Student: The target is an AlpA family transcriptional regulator from Enterobacterales.

Target sequence: MRELRDDSLIDMKFMMEDAGFTAKYFYSQINAGNLPKPIKYGRSSRWMYADYQNWKLSFLPDLKKAS

Starting nanobody sequence: QVQLQESGGGLVQPGGSLRLSCAASGFTFSDYHMYWVRQAPEKGLEWVSTIWHDISILYYKDSVKGRFTVSRDNAKNTLYLQMNSLKPEDAAQYYCARESDGDHDRMPRVYRGQGTQVTVSS

A model of the two together, with the target as the first chain:
């Protein structure tokens, strides 16, 4: 069991599993400027979890729907 | 069709506790990561907690860590949020949300329920 923090670093595999999108989709979002470019550690790409979470908020529907 | 129904909200004094429940149907609950989000009046949405389908990953917003506990019962198709030491800043409409389906390269739908109100008053 891993508990994430806002400053945790995550990779593409994590984002694919967490959000359920393809790697192709995530790269399109980076290219469009919606998701920040990764932090490079050598050949590895990482994202700040808080930045990824802010990106994810853009896909939530309006929560003021009539019940 | 996907359905999520939150319950367990109410009025509580500061320092009090509430346990929120989210009843899920219309999908294989044990296959999906689940989230708690909240929205206070005149504020944006914010993530409160995340729990992966196999409980291998947990997340808590920094301001609730140590006070809130997310859990799930896959046999009962139910997601929980135990909220202890509640503060006025925790007052909000709380929603459970299901992971989006990621097989599409398009704007997939994130499912959520109608929400349950948490009010913290002195």
């Amino acid at each position: 069991m891993r508990e994430l923090r806002d400053d945790s670093l995550i990779d593409m595999k994590f984002m694919m599993e967490d959000a359920g999108f393809t790697a192709k989709y995530f790269y399109s979002q980076i290219n469009a400027g919606n998701l920040p470019k990764p932090i490079k550690y050598g050949r590895s790409s990482r994202w700040m979890y808080a930045d990824y979470q802010n990106w994810k908020l853009s896909f939530l529907p309006d929560l003021k729907k009539a019940s | 069709q996907v359905q999520l129904q939150e319950s367990g909200g109410g009025l509580v004094q500061p320092g009090g506790s509430l346990r929120l429940s989210c009843a899920a149907s219309g999908f294989t609950f044990s296959d999906y990561h689940m989230y708690w989000v909240r929205q206070a009046p005149e504020k944006g949405l914010e993530w409160v907690s995340t729990i992966w389908h196999d409980i291998s990953i947990l997340y808590y917003k920094d301001s609730v860590k140590g006070r809130f506990t997310v859990s799930r019962d896959n046999a009962k198709n139910t997601l929980y949020l135990q909220m202890n030491s509640l503060k006025p800043e925790d007052a909000a409409q709380y929603y459970c949300a299901r992971e989006s389906d990621g097989d599409h390269d398009r704007m997939p739908r994130v499912y959520r329920g109608q929400g349950t109100q948490v009010t913290v008053s002195s």

Tutor: The structures here are models, so every effect on binding is a prediction rather than a measurement.

Student: The first step is p.Glu99Leu, numbering sequentially along the chain. What does it do?

Tutor: Glu99, in the binder's CDR3, only grazes target Asp18 and Ala19. Computed binding goes up, and this variant becomes the current lead. Leucine brushes the same residues and target Lys56, while binder Tyr35 gains a hydrogen bond to target Asp18. The benefit may come from removing a negative charge beside that aspartate.

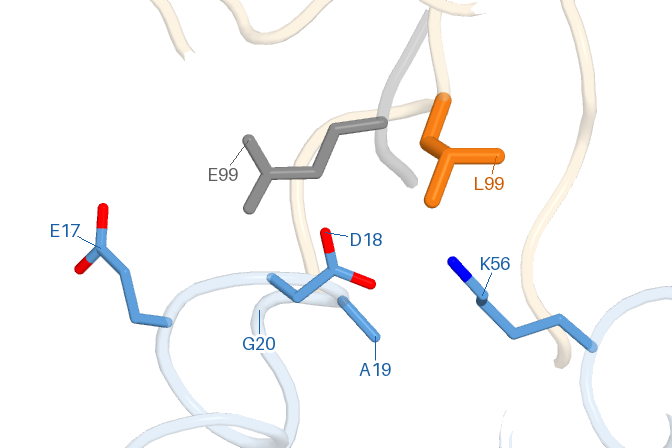
The p.Glu99Leu site, with the old side chain gray, the new one orange, and target Glu17, Asp18, Ala19, Gly20 and Lys56 blue. In every panel, a dashed line is a polar contact in that particular model; a bond that most other predictions lack is treated as absent in the text.

Student: What about changing that tyrosine, with p.Tyr35Asp?

Tutor: Tyr35 makes its hydrogen bond to target Asp18 from CDR1. The predicted effect is about neutral, so tyrosine stays. Aspartate has no stable contact with the target, and binder His33 loses a hydrogen bond to target Glu17. New packing elsewhere, including binder Leu99 against target Lys56, may compensate.

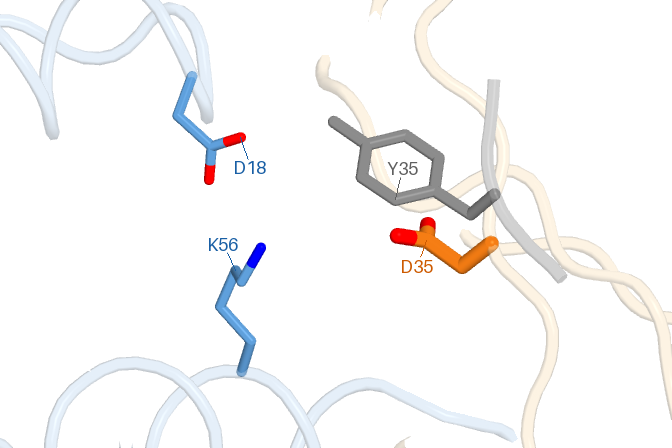
The p.Tyr35Asp site with target Asp18 and Lys56.

Student: How does p.His104Gln fare?

Tutor: His104 in CDR3 rests against target Thr22. Computed binding hardly moves, and the current lead stands. Glutamine makes no lasting contact, which suggests that this packing contributes little.

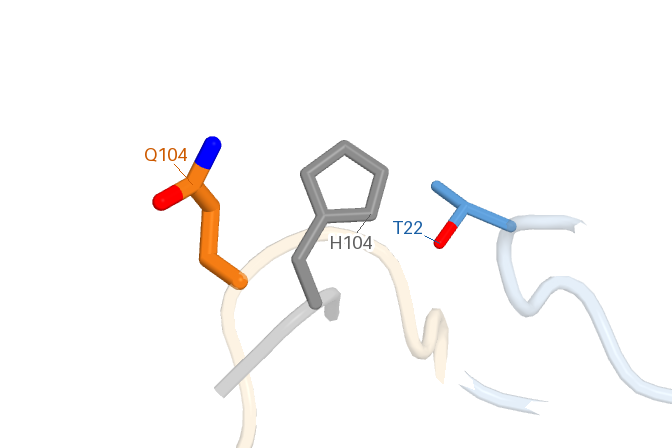
The p.His104Gln substitution beside target Thr22.

Student: And p.Gly102Gln, in the same loop?

Tutor: Gly102 lightly touches target Ala19 and Gly20. The substitution is expected neither to help nor to hurt, and is not kept. Glutamine lies against target Gly20 and Phe21, so there seems to be room for a side chain but little reward for adding this one.

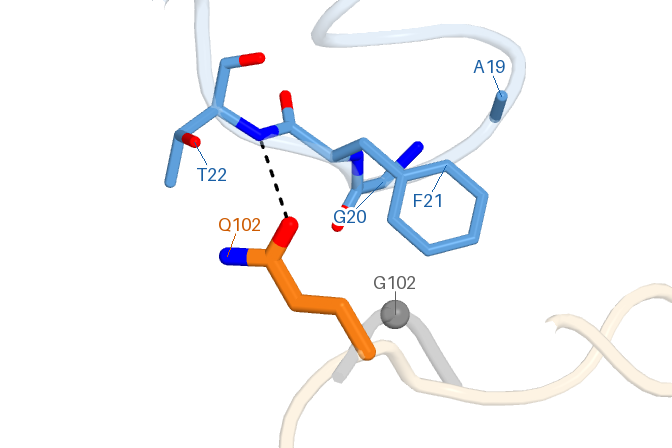
The p.Gly102Gln site with target Ala19, Gly20, Phe21 and Thr22.

Student: What happens with p.His33Asp?

Tutor: His33 in CDR1 hydrogen-bonds to target Glu17 and sits against Asp18. Computed binding goes down sharply, so histidine stays. The variant cannot be placed reliably on the target, leaving no new contacts to read. Aspartate probably sacrifices the hydrogen bond and is repelled by both acidic residues.

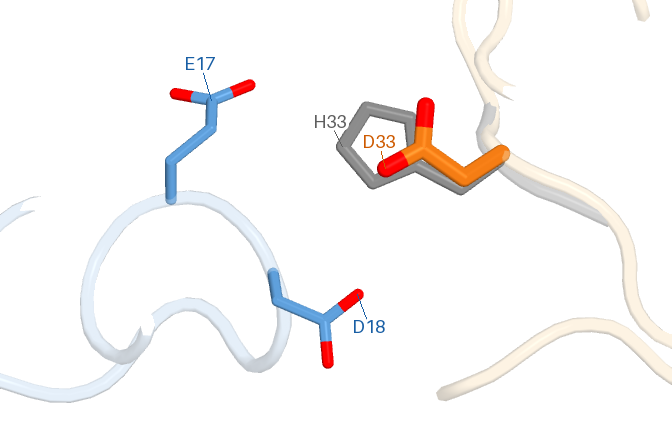
The p.His33Asp variant laid onto the earlier design's pose, with target Glu17 and Asp18.

Student: What does p.Tyr59Asp do?

Tutor: Tyr59 in CDR2 lies against target Leu4, Arg5, Asp6 and Tyr49, and hydrogen-bonds to Asp6. The substitution is predicted to impair binding severely and is dropped. No trustworthy bound arrangement emerges. A short carboxylate presumably cannot cover the surface that the ring covers, and it brings a like charge toward target Asp6.

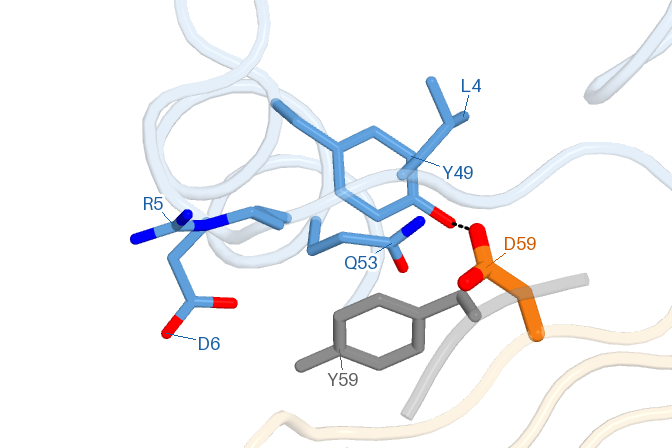
The p.Tyr59Asp site with target Leu4, Arg5, Asp6, Tyr49 and Gln53.

Student: How does p.Leu99Phe compare with the current lead?

Tutor: Leu99 has only glancing contact with target Asp18, Ala19 and Lys56. The two designs are about level by the score, so leucine remains. Phenylalanine packs against target Ala19, Trp55, Lys56 and Phe59, but contacts disappear elsewhere, including those of binder His33 with target Glu17 and binder Trp47 with target Leu60. The gains and losses may cancel.

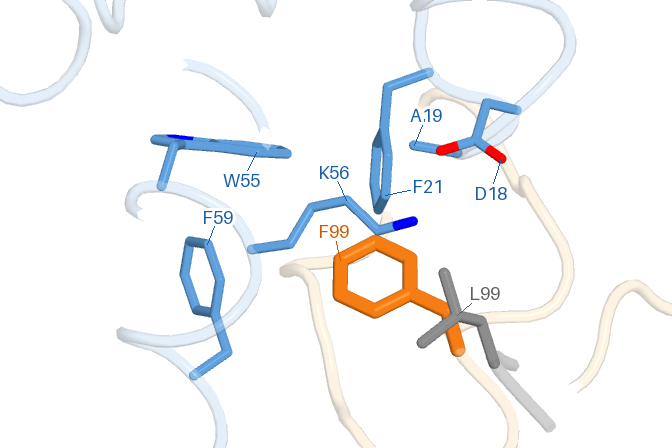
The p.Leu99Phe site with target Asp18, Ala19, Phe21, Trp55, Lys56 and Phe59.

Student: What comes of p.Pro108Leu?

Tutor: Pro108 in CDR3 touches target Phe21 and Phe59. The predicted effect is positive, and the substitution joins Leu99 in the current lead. Leu108 keeps both contacts, reaches target Trp55 and Lys56, and forms a backbone hydrogen bond to target Tyr25. Leucine probably fills this aromatic patch more fully, and replacing proline also frees the backbone and restores its amide hydrogen. That apparently outweighs losses elsewhere, such as the bond from binder His33 to target Glu17.

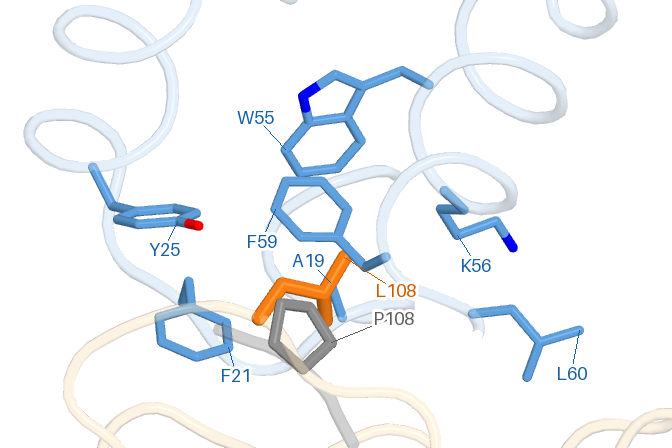
The p.Pro108Leu site with target Phe21, Tyr25, Trp55, Lys56 and Phe59.

Student: Where does p.Asp101Gly leave things?

Tutor: Asp101 in CDR3 sits against target Gly20. Computed binding is essentially unchanged, and aspartate is retained. Glycine makes a main-chain hydrogen bond with target Ala19, and the bond to target Tyr25 passes from the backbone of binder Leu108 to that of Arg106. The loop seems to trade one set of contacts for a comparable one.

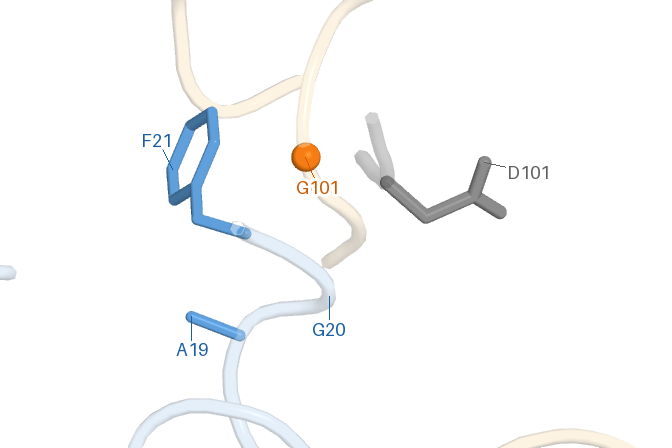
The p.Asp101Gly site with target Ala19, Gly20 and Phe21.

Student: What is the prediction for p.Ile57Gln?

Tutor: Ile57 in CDR2 nestles against target Arg2, Leu4 and Phe14. This step is expected to hurt badly, so isoleucine stays. The modeled complex is too uncertain to interpret. A polar amide is probably a poor match for the target's leucine and phenylalanine, and it may unsettle binder Ser56 and Leu58, which pair with the target's N-terminal backbone.

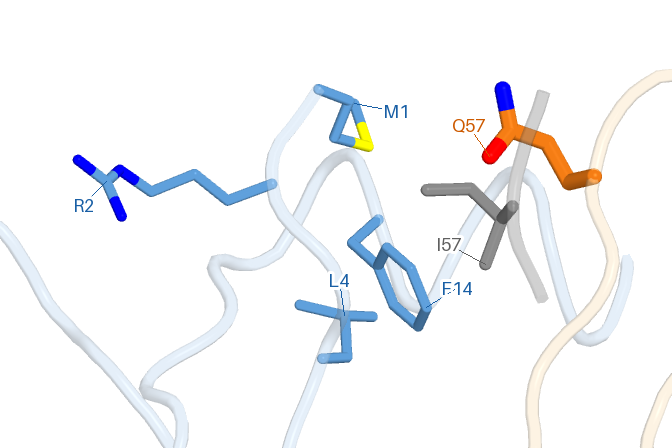
The p.Ile57Gln site with target Met1, Arg2, Leu4 and Phe14.

Student: And p.Val110Leu?

Tutor: Val110 in CDR3 contacts target Phe59 and Leu60. The variant is inferior by the score and is set aside. Leucine keeps only Leu60, while binder Val37 and Leu45 lose their packing against that residue and binder Tyr95 loses target Leu63. The longer side chain may nudge this stretch of the target away from the framework.

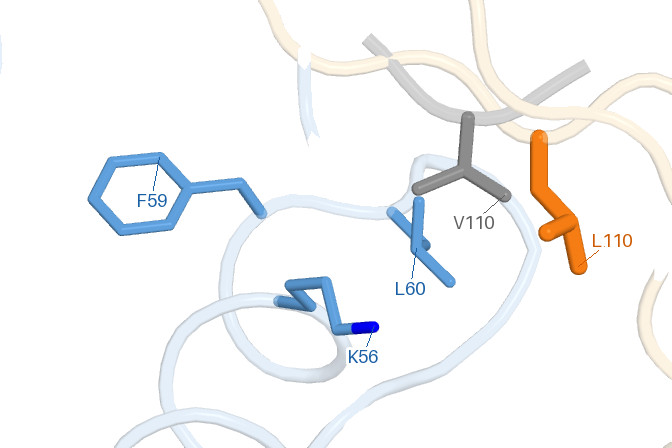
The p.Val110Leu site with target Lys56, Phe59 and Leu60.

Student: What about p.Val110Lys at the same position?

Tutor: The comparison is again with valine against target Phe59 and Leu60. The predicted effect is strongly negative, and valine remains. Lysine touches both and also target Pro61, but binder Leu108 loses its bond to target Tyr25 and its packing with Trp55 and Lys56. Fitting a long, charged chain onto this nonpolar surface likely displaces the neighboring part of CDR3.

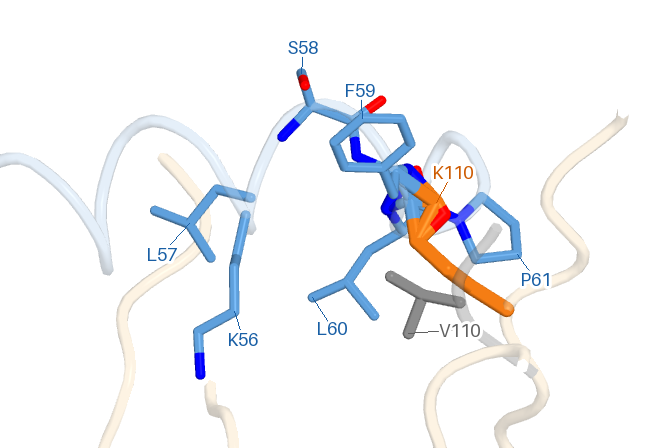
The p.Val110Lys site with target residues Lys56 through Pro61.

Student: How does p.Leu99Phe fare in the current lead, which has Leu108?

Tutor: Here Leu99 rests on target Ala19. Computed binding goes down steeply, so leucine is kept. Phenylalanine contacts target Lys56 instead. Some new hydrogen bonds form, but binder Tyr35 and Gly102 lose theirs to the backbones of target Asp18 and Gly20, and binder Leu108 loses its bond to target Tyr25. Since the ring is tolerated alongside Pro108, a plausible reading is that Leu108 now takes the space it would use near target Trp55 and Phe59. A substitution's effect can depend on its neighbors.

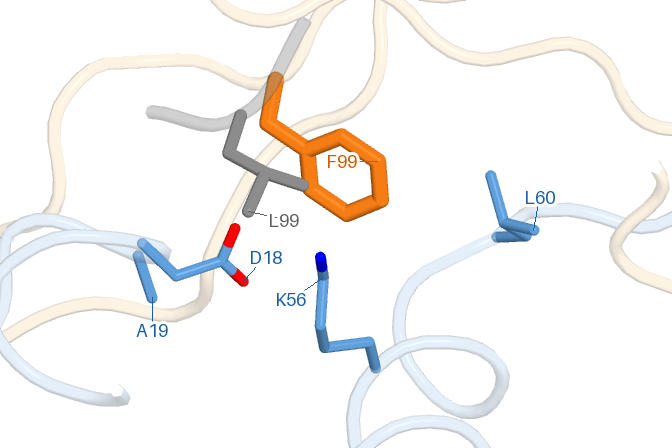
The p.Leu99Phe site with target Asp18, Ala19, Lys56 and Leu60.

Student: What does p.Ile55Lys do?

Tutor: Ile55 in CDR2 just skims target Met1. Computed binding holds about steady, and the current lead is unchanged. Lysine makes the same faint contact, so this position probably lies too far out to matter much.

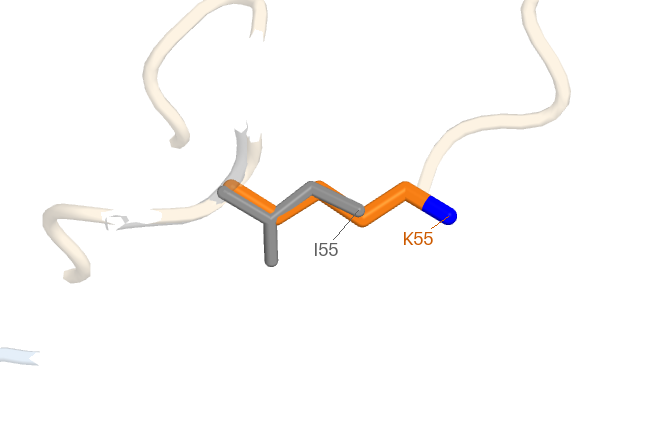
The p.Ile55Lys site, with no target residue close enough to be drawn.

Student: How about p.Leu99Ile?

Tutor: Leu99 still lies against target Ala19. The substitution is predicted to impair binding and is not carried forward. Isoleucine meets target Leu60 instead, and binder Tyr35 and Gly102 again lose their bonds to the target backbone at Asp18 and Gly20. Isoleucine is as large as leucine but branches closer to the main chain, so shape seems to matter here as well as hydrophobicity.

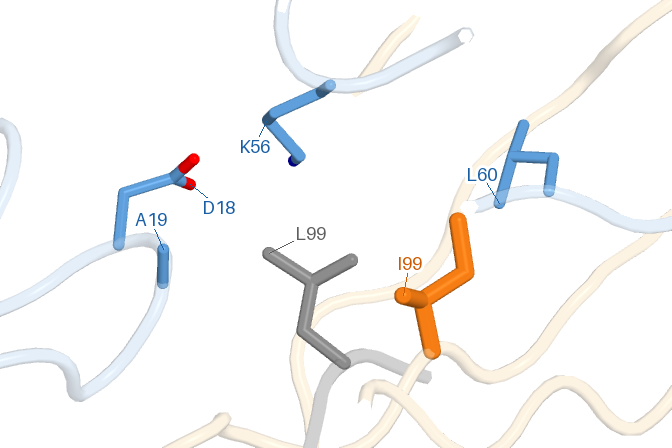
The p.Leu99Ile site with target Asp18, Ala19, Lys56 and Leu60.

Student: What happens with p.His53Lys?

Tutor: His53 in CDR2 has no consistent contact with the target. The variant is superior by the score and becomes the current lead. Lys53 forms a salt bridge with target Glu17, and binder His33 packs against that glutamate and regains its hydrogen bond to it. Lysine's reach and positive charge probably let it engage an acidic patch that the shorter, mostly neutral histidine misses.

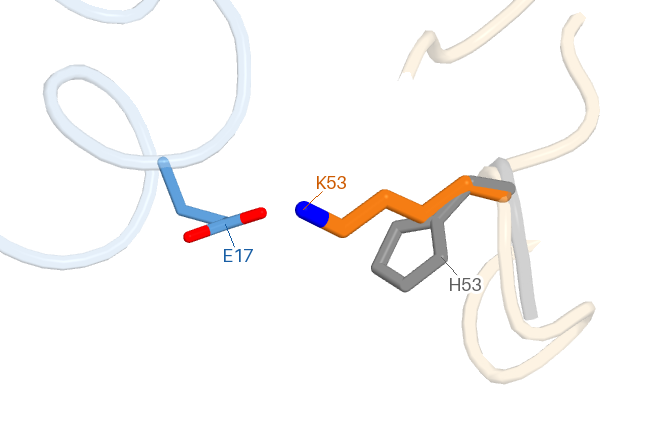
The p.His53Lys substitution beside target Glu17.

Student: And p.His33Asp with Lys53 present?

Tutor: His33 now hydrogen-bonds to both the side chain and backbone of target Glu17, and lies against Glu17 and Asp18. The substitution is again expected to hurt greatly, and histidine stays. There is no dependable model of the bound variant, but the added lysine apparently cannot offset placing an acid next to the target's acidic pair.

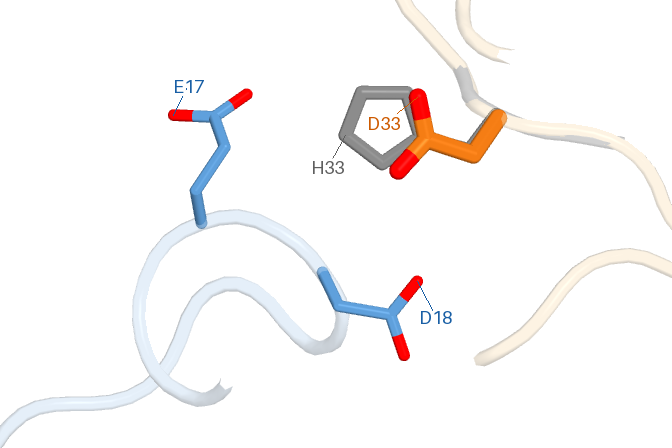
The p.His33Asp variant overlaid on the earlier design's pose, with target Glu17 and Asp18.

Student: Which design ranks highest overall?

Tutor: The one combining p.His53Lys, p.Glu99Leu and p.Pro108Leu. It is far superior to the start by the score, and its interface is predicted with moderate confidence.

Its sequence is: QVQLQESGGGLVQPGGSLRLSCAASGFTFSDYHMYWVRQAPEKGLEWVSTIWKDISILYYKDSVKGRFTVSRDNAKNTLYLQMNSLKPEDAAQYYCARLSDGDHDRMLRVYRGQGTQVTVSS

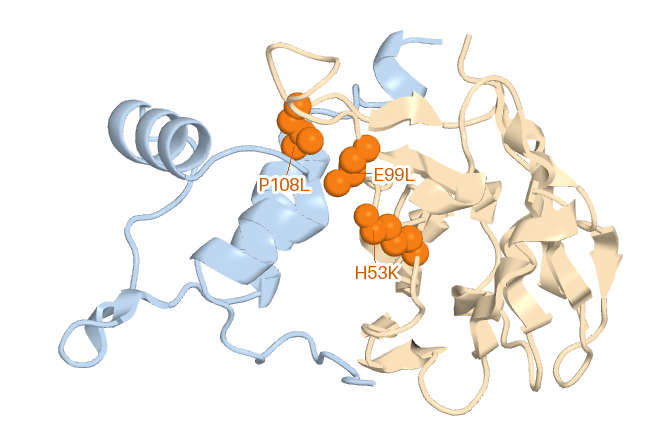
The whole final complex, with the target pale blue, the binder pale orange and the side chains that differ from the start as orange spheres.

Student: So what does this target want from a binder?

Tutor: Around target Glu17 and Asp18, the predictions favor hydrogen-bond donors and positive charge, supplied by binder His33, Trp52 and Lys53. Binder Tyr35 bonds there too, though it appears replaceable in the one design where it is changed. Beside target Ala19, they favor leucine at binder position 99 over glutamate or isoleucine.

At the target's N-terminal end, they favor nonpolar Ile57 and aromatic Tyr59 in the binder, alongside the backbone pairing of Ser56 and Leu58. On the hydrophobic surface formed by target Phe21, Trp55, Phe59 and Leu60, they favor leucine at binder position 108 and compact valine at 110. Framework Leu45, Trp47 and Tyr95 extend the modeled interface, although no substitution tests them, or Trp52.

The predictions argue against aspartate at binder positions 33 and 59, glutamine at 57, longer or charged side chains at 110, and phenylalanine at 99 once Leu108 is present. The substitutions at 55, 101, 102 and 104 make little difference. Overall, the predictions favor complementary charge at the acidic patch and nonpolar side chains that fit both the target and one another.